Side-chain recognition between a minibinder and an SMI1/KNR4 family protein

The target is an SMI1/KNR4 family protein from Pseudomonadota.

Target sequence: MTCYLFDQKSLPEGFQFPQSFLDVVGRDVLPDLQPWRFLCQSPKDADGWMLAVQRLYPTRKLVPFALWVGSDDVACFDGGGASDDPVVHYVHAYASAGWEDRGNVPNFGEWLKAATEQSASFKAQVDDQ

Starting minibinder: MSPSRTSLIAEIVLRNPGDEERALALARQFFGPSEDVERVARRHFQLVREGILTRAIVKFNLRRVPPEFSEEDLRIYREILRAA

The predicted pose of the binder on its target:
């Protein structure tokens, strides 16, 4: 088991992880998306961020799945609908007023595309050192 | 807290590797004692110990900080660079 997925009891009623996410995190080797890091690599971090978003945003039914390392920015599935390919929200946890919602993308596939581009920019910076 | 401040705490932590209590003390000094400051500093320190939070990431994050640092945040940044 290389990846921790939340217990069904912890998830919003009727929520299912999209297949596109399961395909990625079910690989033997997770993609290197630095500075993004999948929470499923650490049960403690995954559970901690779930409790945090539930406490901070109790009406939004958010399911966190990735952290921008060195920040409080998390990517979360929208767990409030019965979609099998939910919207992904960018959330700044513990935000000062006006910073709570940092936008969204239509689904995990679009998040992965954006995260890959952001990671490429990061890696380009490292190569120029 | 603001995204800029979470990134500044990461800078403090990187400048004090191996010394979590000093990193916490400096974070409290610059941002005041609070649960948020403690939480962020301890999490960042652990991520540095695990090799997950690196100089490269902190440098990238500080360049990406939202439209502007406040004047106070810039003053604190300069103090962090001097103090560490």
């Amino acid at each position: 088991m290389t990846c921790y997925l939340f217990d069904q009891k912890s998830l919003p009623e009727g929520f299912q992880f999209p297949q596109s996410f399961l395909d990625v995190v079910g690989r033997d080797v997770l993609p290197d998306l630095q500075p993004w890091r999948f929470l499923c690599q650490s049960p403690k971090d995954a559970d901690g961020w779930m409790l945090a978003v539930q406490r901070l945003y109790p009406t939004r039914k958010l399911v966190p799945f990735a952290l921008w390392v060195g920040s409080d920015d998390v990517a979360c599935f929208d767990g409030g609908g019965a979609s099998d390919d939910p919207v992904v929200h960018y959330v700044h946890a513990y935000a000062s007023a006006g910073w709570e919602d940092r936008g969204n993308v239509p689904n995990f596939g679009e998040w992965l595309k954006a995260a890959t581009e952001q990671s490429a920019s990061f890696k380009a910076q490292v190569d120029d050192q | 807290m603001s995204p800029s401040r979470t990134s500044l705490i990461a800078e403090i932590v990187l400048r004090n590797p191996g010394d979590e209590e000093r990193a916490l003390a400096l974070a409290r000094q610059f941002f005041g004692p609070s649960e948020d400051v403690e939480r962020v500093a301890r999490r960042h320190f652990q991520l540095v110990r695990e090799g997950i939070l690196t100089r490269a990431i902190v440098k990238f994050n500080l360049r990406r900080v939202p439209p502007e640092f406040s004047e106070e945040d810039l003053r604190i940044y300069r103090e962090i660079l001097r103090a560490a």

All structures and binding effects here are computed estimates that await experimental confirmation.

Step 1. D36E+R39I+F60I+N61D is expected to weaken the complex greatly. In the starting design, binder F60 rests against target P35, W68, S121, F122 and Q125, binder N61 hydrogen-bonds to target W68 and the V69 backbone, and binder R39 pairs with target D72. The variant cannot be placed reliably. Losing the aromatic ring and the amide donor is a plausible cause, though no edit is isolated. The start remains the working design.

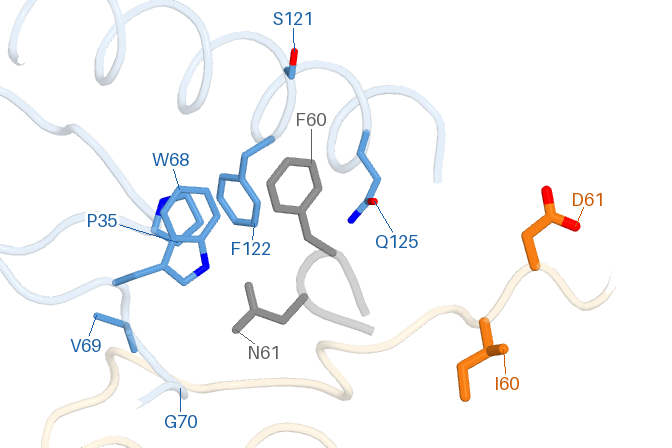
F60I and N61D laid onto the earlier pose near target P35, W68, V69 and F122, with old side chains gray, new ones orange and target residues blue. Dashes in these pictures mark polar contacts in a single prediction; only those that persist from model to model count as bonds in the text.

Step 2. The P17R mutant is predicted to bind less avidly than the working design. Neither residue makes lasting contact from this binder loop. Elsewhere, binder M1 and T6 gain contacts, while R39 loses its salt bridge to target D72 and R43 its bond to the target S71 backbone. Proline's rigidity may help position the binder's helices.

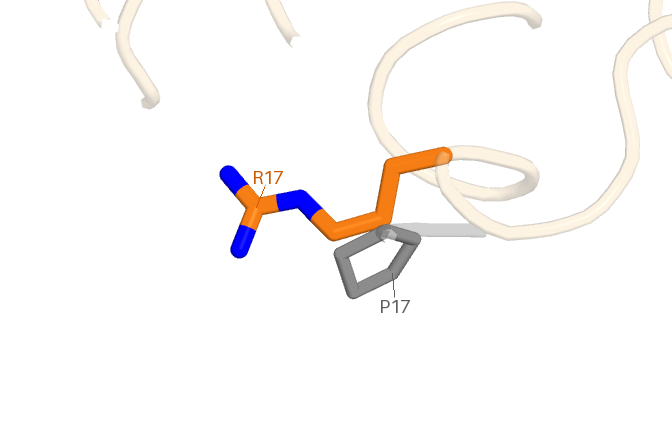
P17R, with no target residue near enough to draw.

Step 3. V40A+L53F+I57T+D73E is modelled as a large regression. Binder L53 and I57 originally meet at target V69, whereas binder V40 only grazes target D72 and binder D73 has no stable partner. No dependable pose emerges for the variant. Disturbed nonpolar packing around target V69 is a reasonable but unproven explanation.

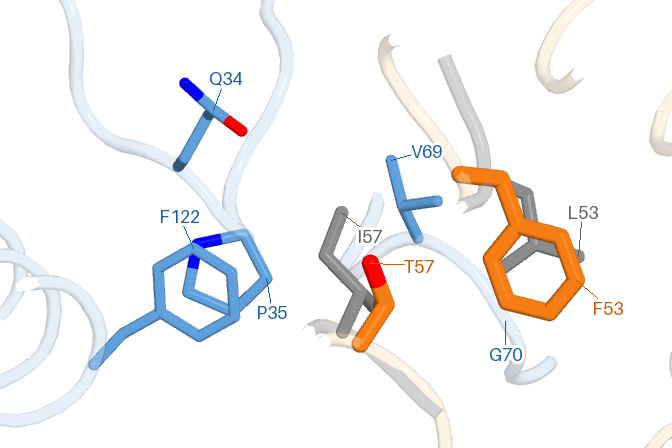
I57T and L53F with target Q34, P35, V69, G70 and F122.

Step 4. S7V is expected to leave the strength of the complex about unchanged. Serine and valine alike only brush target G70 from helix 1, so the hydroxyl appears dispensable. Binder K59 gains a contact with target Q129 to no evident benefit, and the edit is not kept.

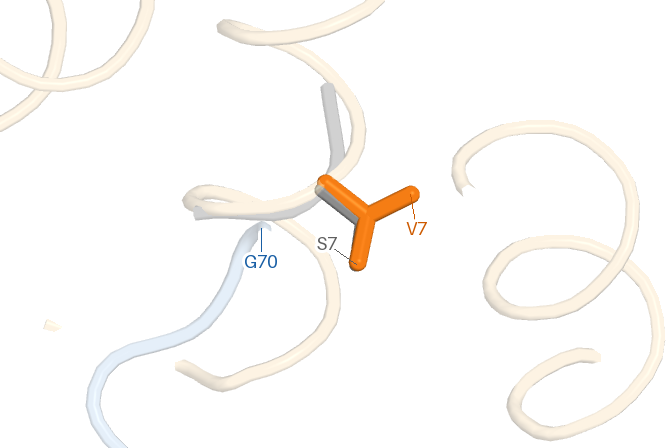
S7V beside target G70.

Step 5. The D36L+R43A+F60Y+R63K mutant is predicted to bind less avidly. Binder L36 settles against target Y94, but A43 cannot reach arginine's target partners, W49, S71 and D72. Binder Y60 hydrogen-bonds to target S121 while leaving P35, and binder K63 lacks arginine's bond to target Q125. Binder R39 and H44 also lose polar contacts. Together the losses seem to outweigh the gains.

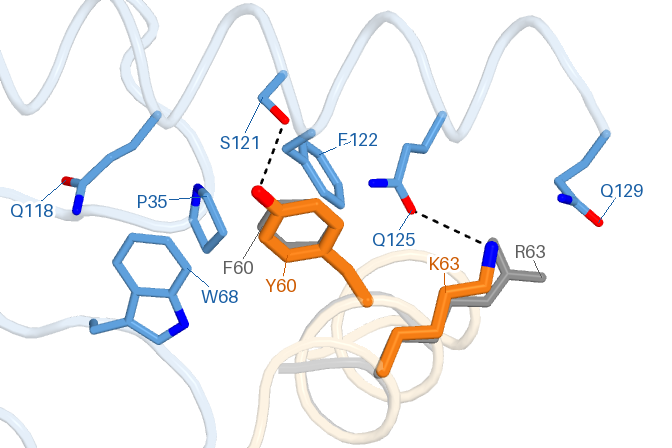
F60Y and R63K with target P35, W68, S121, F122 and Q125.

Step 6. P3E+D36E+R39V+I57M is computed to be a severe regression. Binder E3 gains a salt bridge to target R102, and binder M57 extends to target Q34 and P35. However, binder V39 cannot pair with target D72, and binder R43 and H44 lose their bonds to the target backbone. The new contacts may be poor compensation for a looser helix 3.

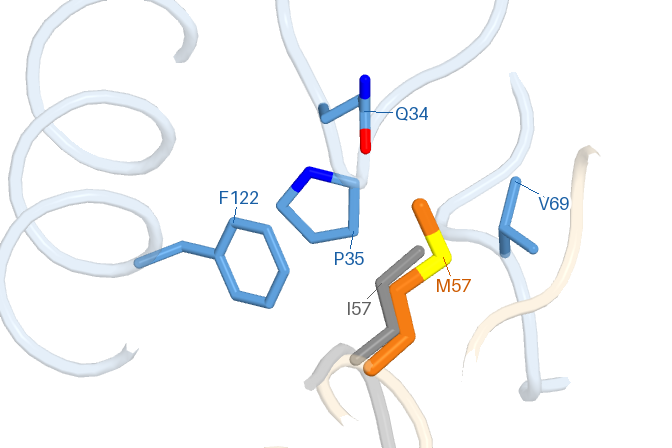
I57M with target Q34, P35, V69 and F122.

Step 7. R43L is expected to leave binding much as it is. Leucine in helix 3 only skims target W49 and gives up the salt bridge to target D72 and the bond to the S71 backbone. Binder H44 also loses its bond to target G70. These polar contacts apparently bring little net benefit, perhaps because forming them costs interactions with water. The working design keeps R43.

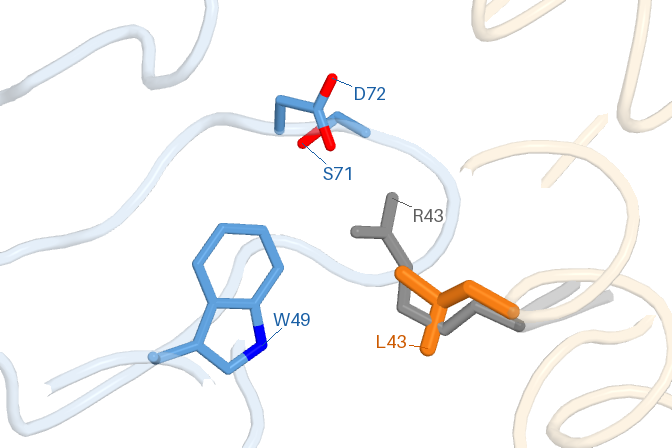
R43L with target W49, S71 and D72.

Step 8. The L53Q mutant is predicted to bind far less avidly. Leucine in this binder loop covers target V69 and G70, while glutamine retains only V69. Binder R39, R43 and H44 also lose polar links to the target's G70–D72 loop. An amide probably suits this nonpolar spot poorly, and the disturbance seems to spread to helix 3.

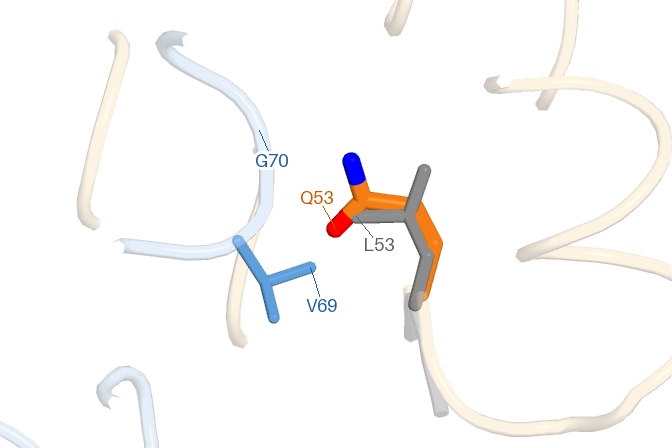
L53Q with target V69 and G70.

Step 9. R43P is modelled as a large regression. Proline loses arginine's contacts with target W49, S71 and D72, and binder H44 loses its bond to target G70. Leucine gives up nearly the same contacts harmlessly in step 7, so they do not explain the result. More likely proline, which lacks a backbone NH, disrupts helix 3.

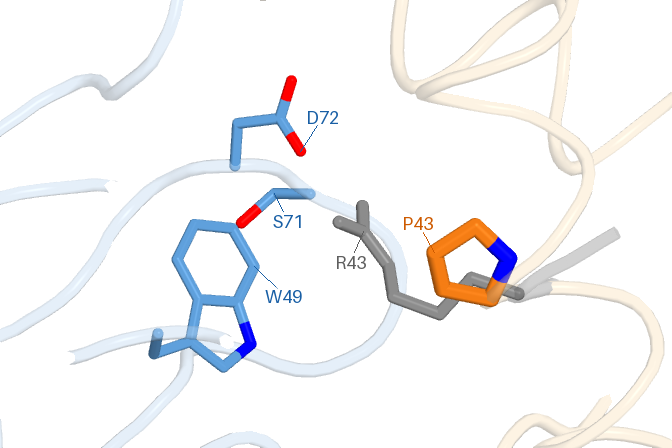
R43P with target W49, S71 and D72.

Step 10. S7V+L47Q+R63K+P66W is expected to strengthen the complex. Binder V7 and T6 now lie against target S71, and binder Q47 lightly meets target L67, V69 and G70. Binder K63 loses the hydrogen bond to target Q125, binder W66 finds no lasting partner, and binder R64 gains a salt bridge to target D73. The gain may come from a small resettling of the interface, but no single edit can be credited. This variant becomes the working design.

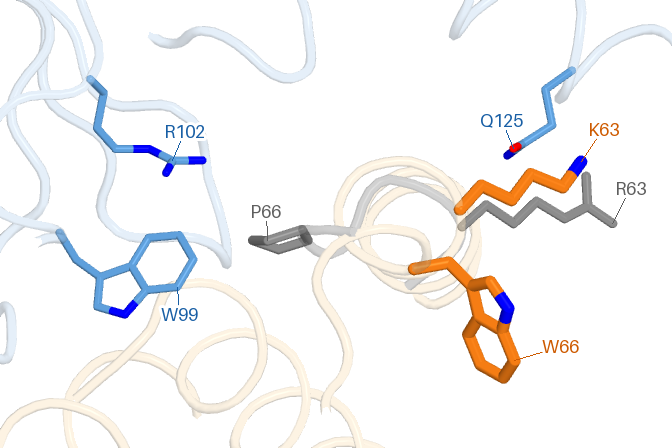
R63K and P66W with target W99, R102 and Q125.

Step 11. The I52Q+N61I+K63H+E68W mutant is predicted to bind less avidly than the new working design. Binder Q52 keeps target R37 but leaves V69. Binder I61 touches target G70 but cannot make asparagine's hydrogen bonds to target W68 and V69. The binder's new tryptophan loses glutamate's contacts with target W99 and R102, and binder M1 loses backbone bonds. A hydrogen bond from binder H63 to target Q125 seems insufficient to offset this.

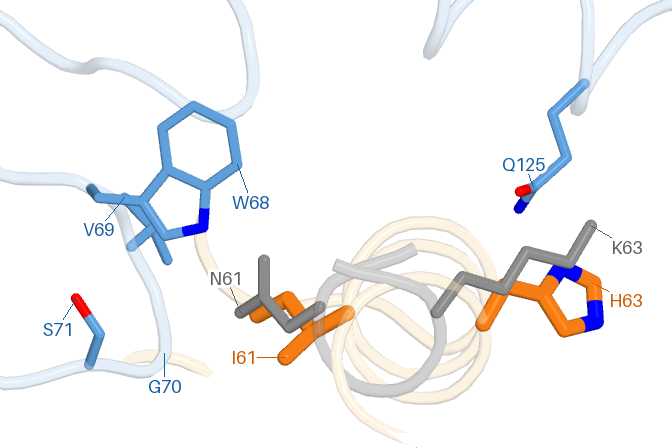
N61I and K63H with target W68, V69, G70 and Q125.

Step 12. V7I+D36R+R39G+F60Y brings essentially no change in computed binding. Binder G39 loses target Y94, which position 36 still touches, and binder I7 only grazes target G70. Binder Y60 again hydrogen-bonds to target S121 and leaves P35, which binder I57 now covers. Tyrosine seems an acceptable ring here, although opposing effects could be cancelling. None of these edits is kept.

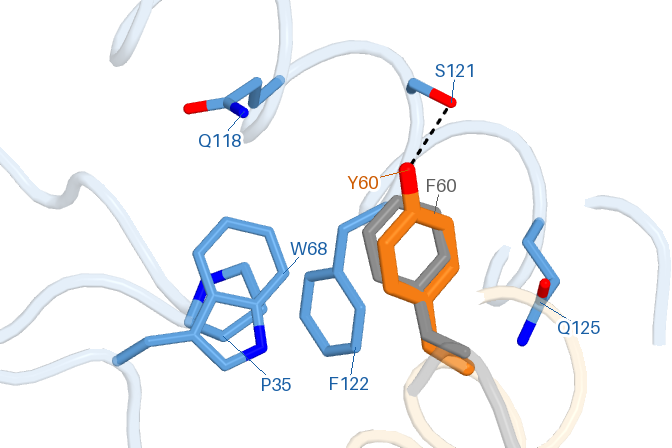
F60Y with target P35, W68, S121, F122 and Q125.

Step 13. E68W alone is expected to leave the complex about as stable as before. From helix 4, tryptophan lies against target W99 and R102, replacing the salt bridge to R102 with packing. The trade appears even, which suggests that this edit by itself does not account for step 11. Glutamate stays.

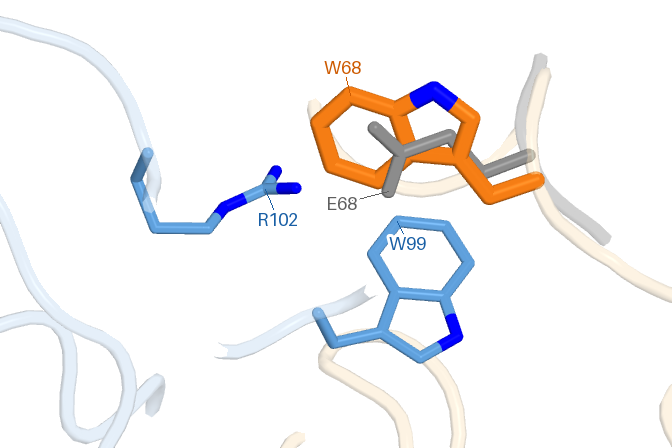
E68W with target W99 and R102.

Step 14. The R39S+R43M+L53F+E68L mutant is predicted to bind far less avidly. Every new side chain touches the target, yet binder positions 43, 64 and 68 lose salt bridges to target D72, D73 and R102, respectively, and binder E50 approaches the like-charged target D45. Since steps 7 and 13 tolerate individual salt-bridge losses, the cause may be their accumulation, the repulsion, or the bulk of binder F53 against target V69 and G70.

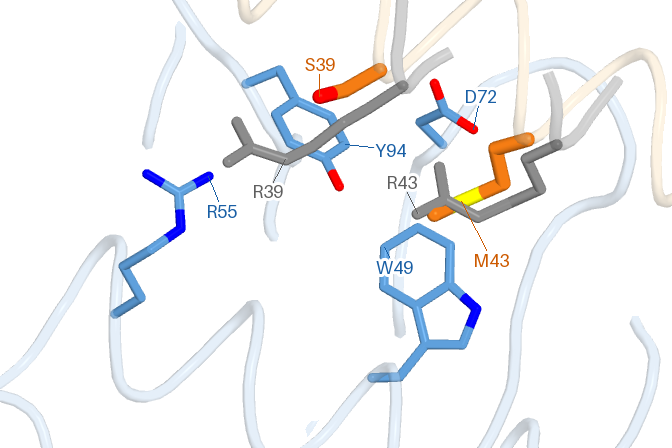
R43M and R39S with target W49, R55, D72 and Y94.

Step 15. L53E is modelled as a regression. Glutamate touches target V69 and G70, where leucine in the working design touches only V69, so lost contact is not the explanation. The likely cost is stripping water from a carboxylate with no positive partner, consistent with the poor showing of polar glutamine here.

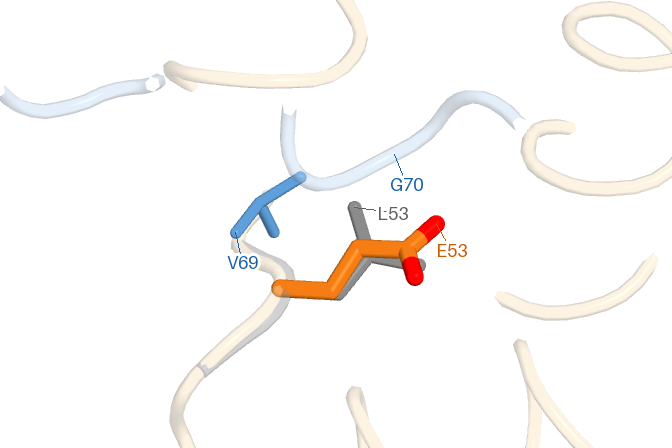
L53E with target V69 and G70.

Step 16. L74R is expected to strengthen the complex. Neither side chain holds on to the target from helix 5. Binder I57 gains target P35, while binder M1, P3 and R64 lose contacts with target S96, W99 and D73, respectively. These shifts do not explain the gain, which may act through the binder's fold or charge. The edit is kept.

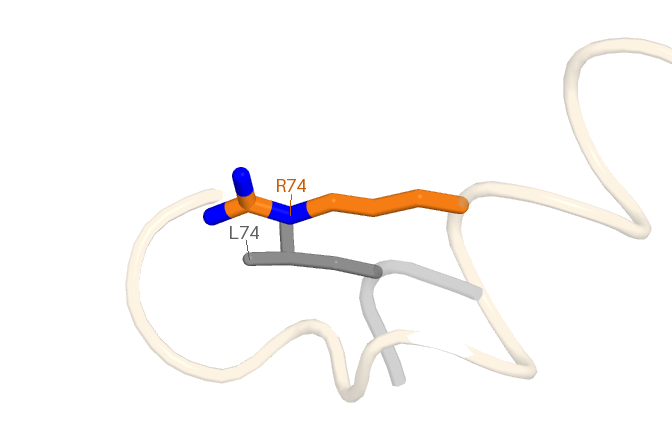
L74R, with no target residue within drawing range.

The best design carries S7V+L47Q+R63K+P66W+L74R and is predicted to bind far better than the start.

Final sequence: MSPSRTVLIAEIVLRNPGDEERALALARQFFGPSEDVERVARRHFQQVREGILTRAIVKFNLKRVWPEFSEEDRRIYREILRAA

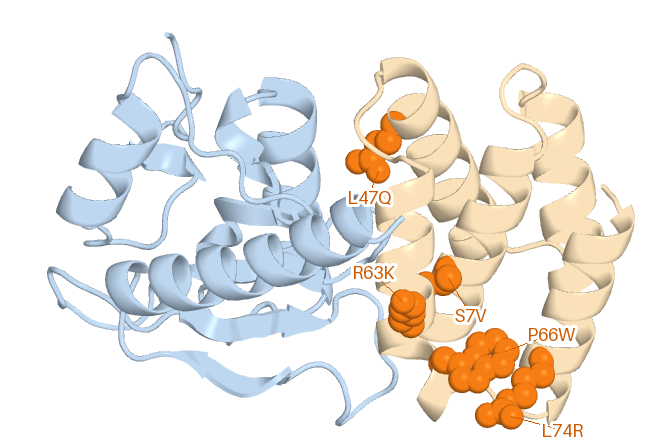
The final complex, with the target pale blue, the binder pale orange and side chains that differ from the start as orange spheres.

The predictions favor a binder that covers target V69, P35 and F122 with nonpolar side chains, here I52, L53, A56 and I57. Leucine at 53 is the clearest preference: polar replacements fare badly alone, and phenylalanine appears only in much poorer combinations. Beside target W68, the favored designs keep an aromatic ring at binder position 60 and a hydrogen-bonding asparagine at 61, although that evidence comes from combined edits.

Binder R39 and R43 face target D72, and the binder's M1 backbone bonds to target H92 and Y94. Individual salt bridges appear negotiable, since binder position 43 accepts leucine and 68 accepts tryptophan. The predictions disfavor proline at binder position 43, arginine in place of the loop proline at 17, and combinations that shed several salt bridges. They favor preserving the central packing while editing the margins and positions outside the interface, as with binder R74.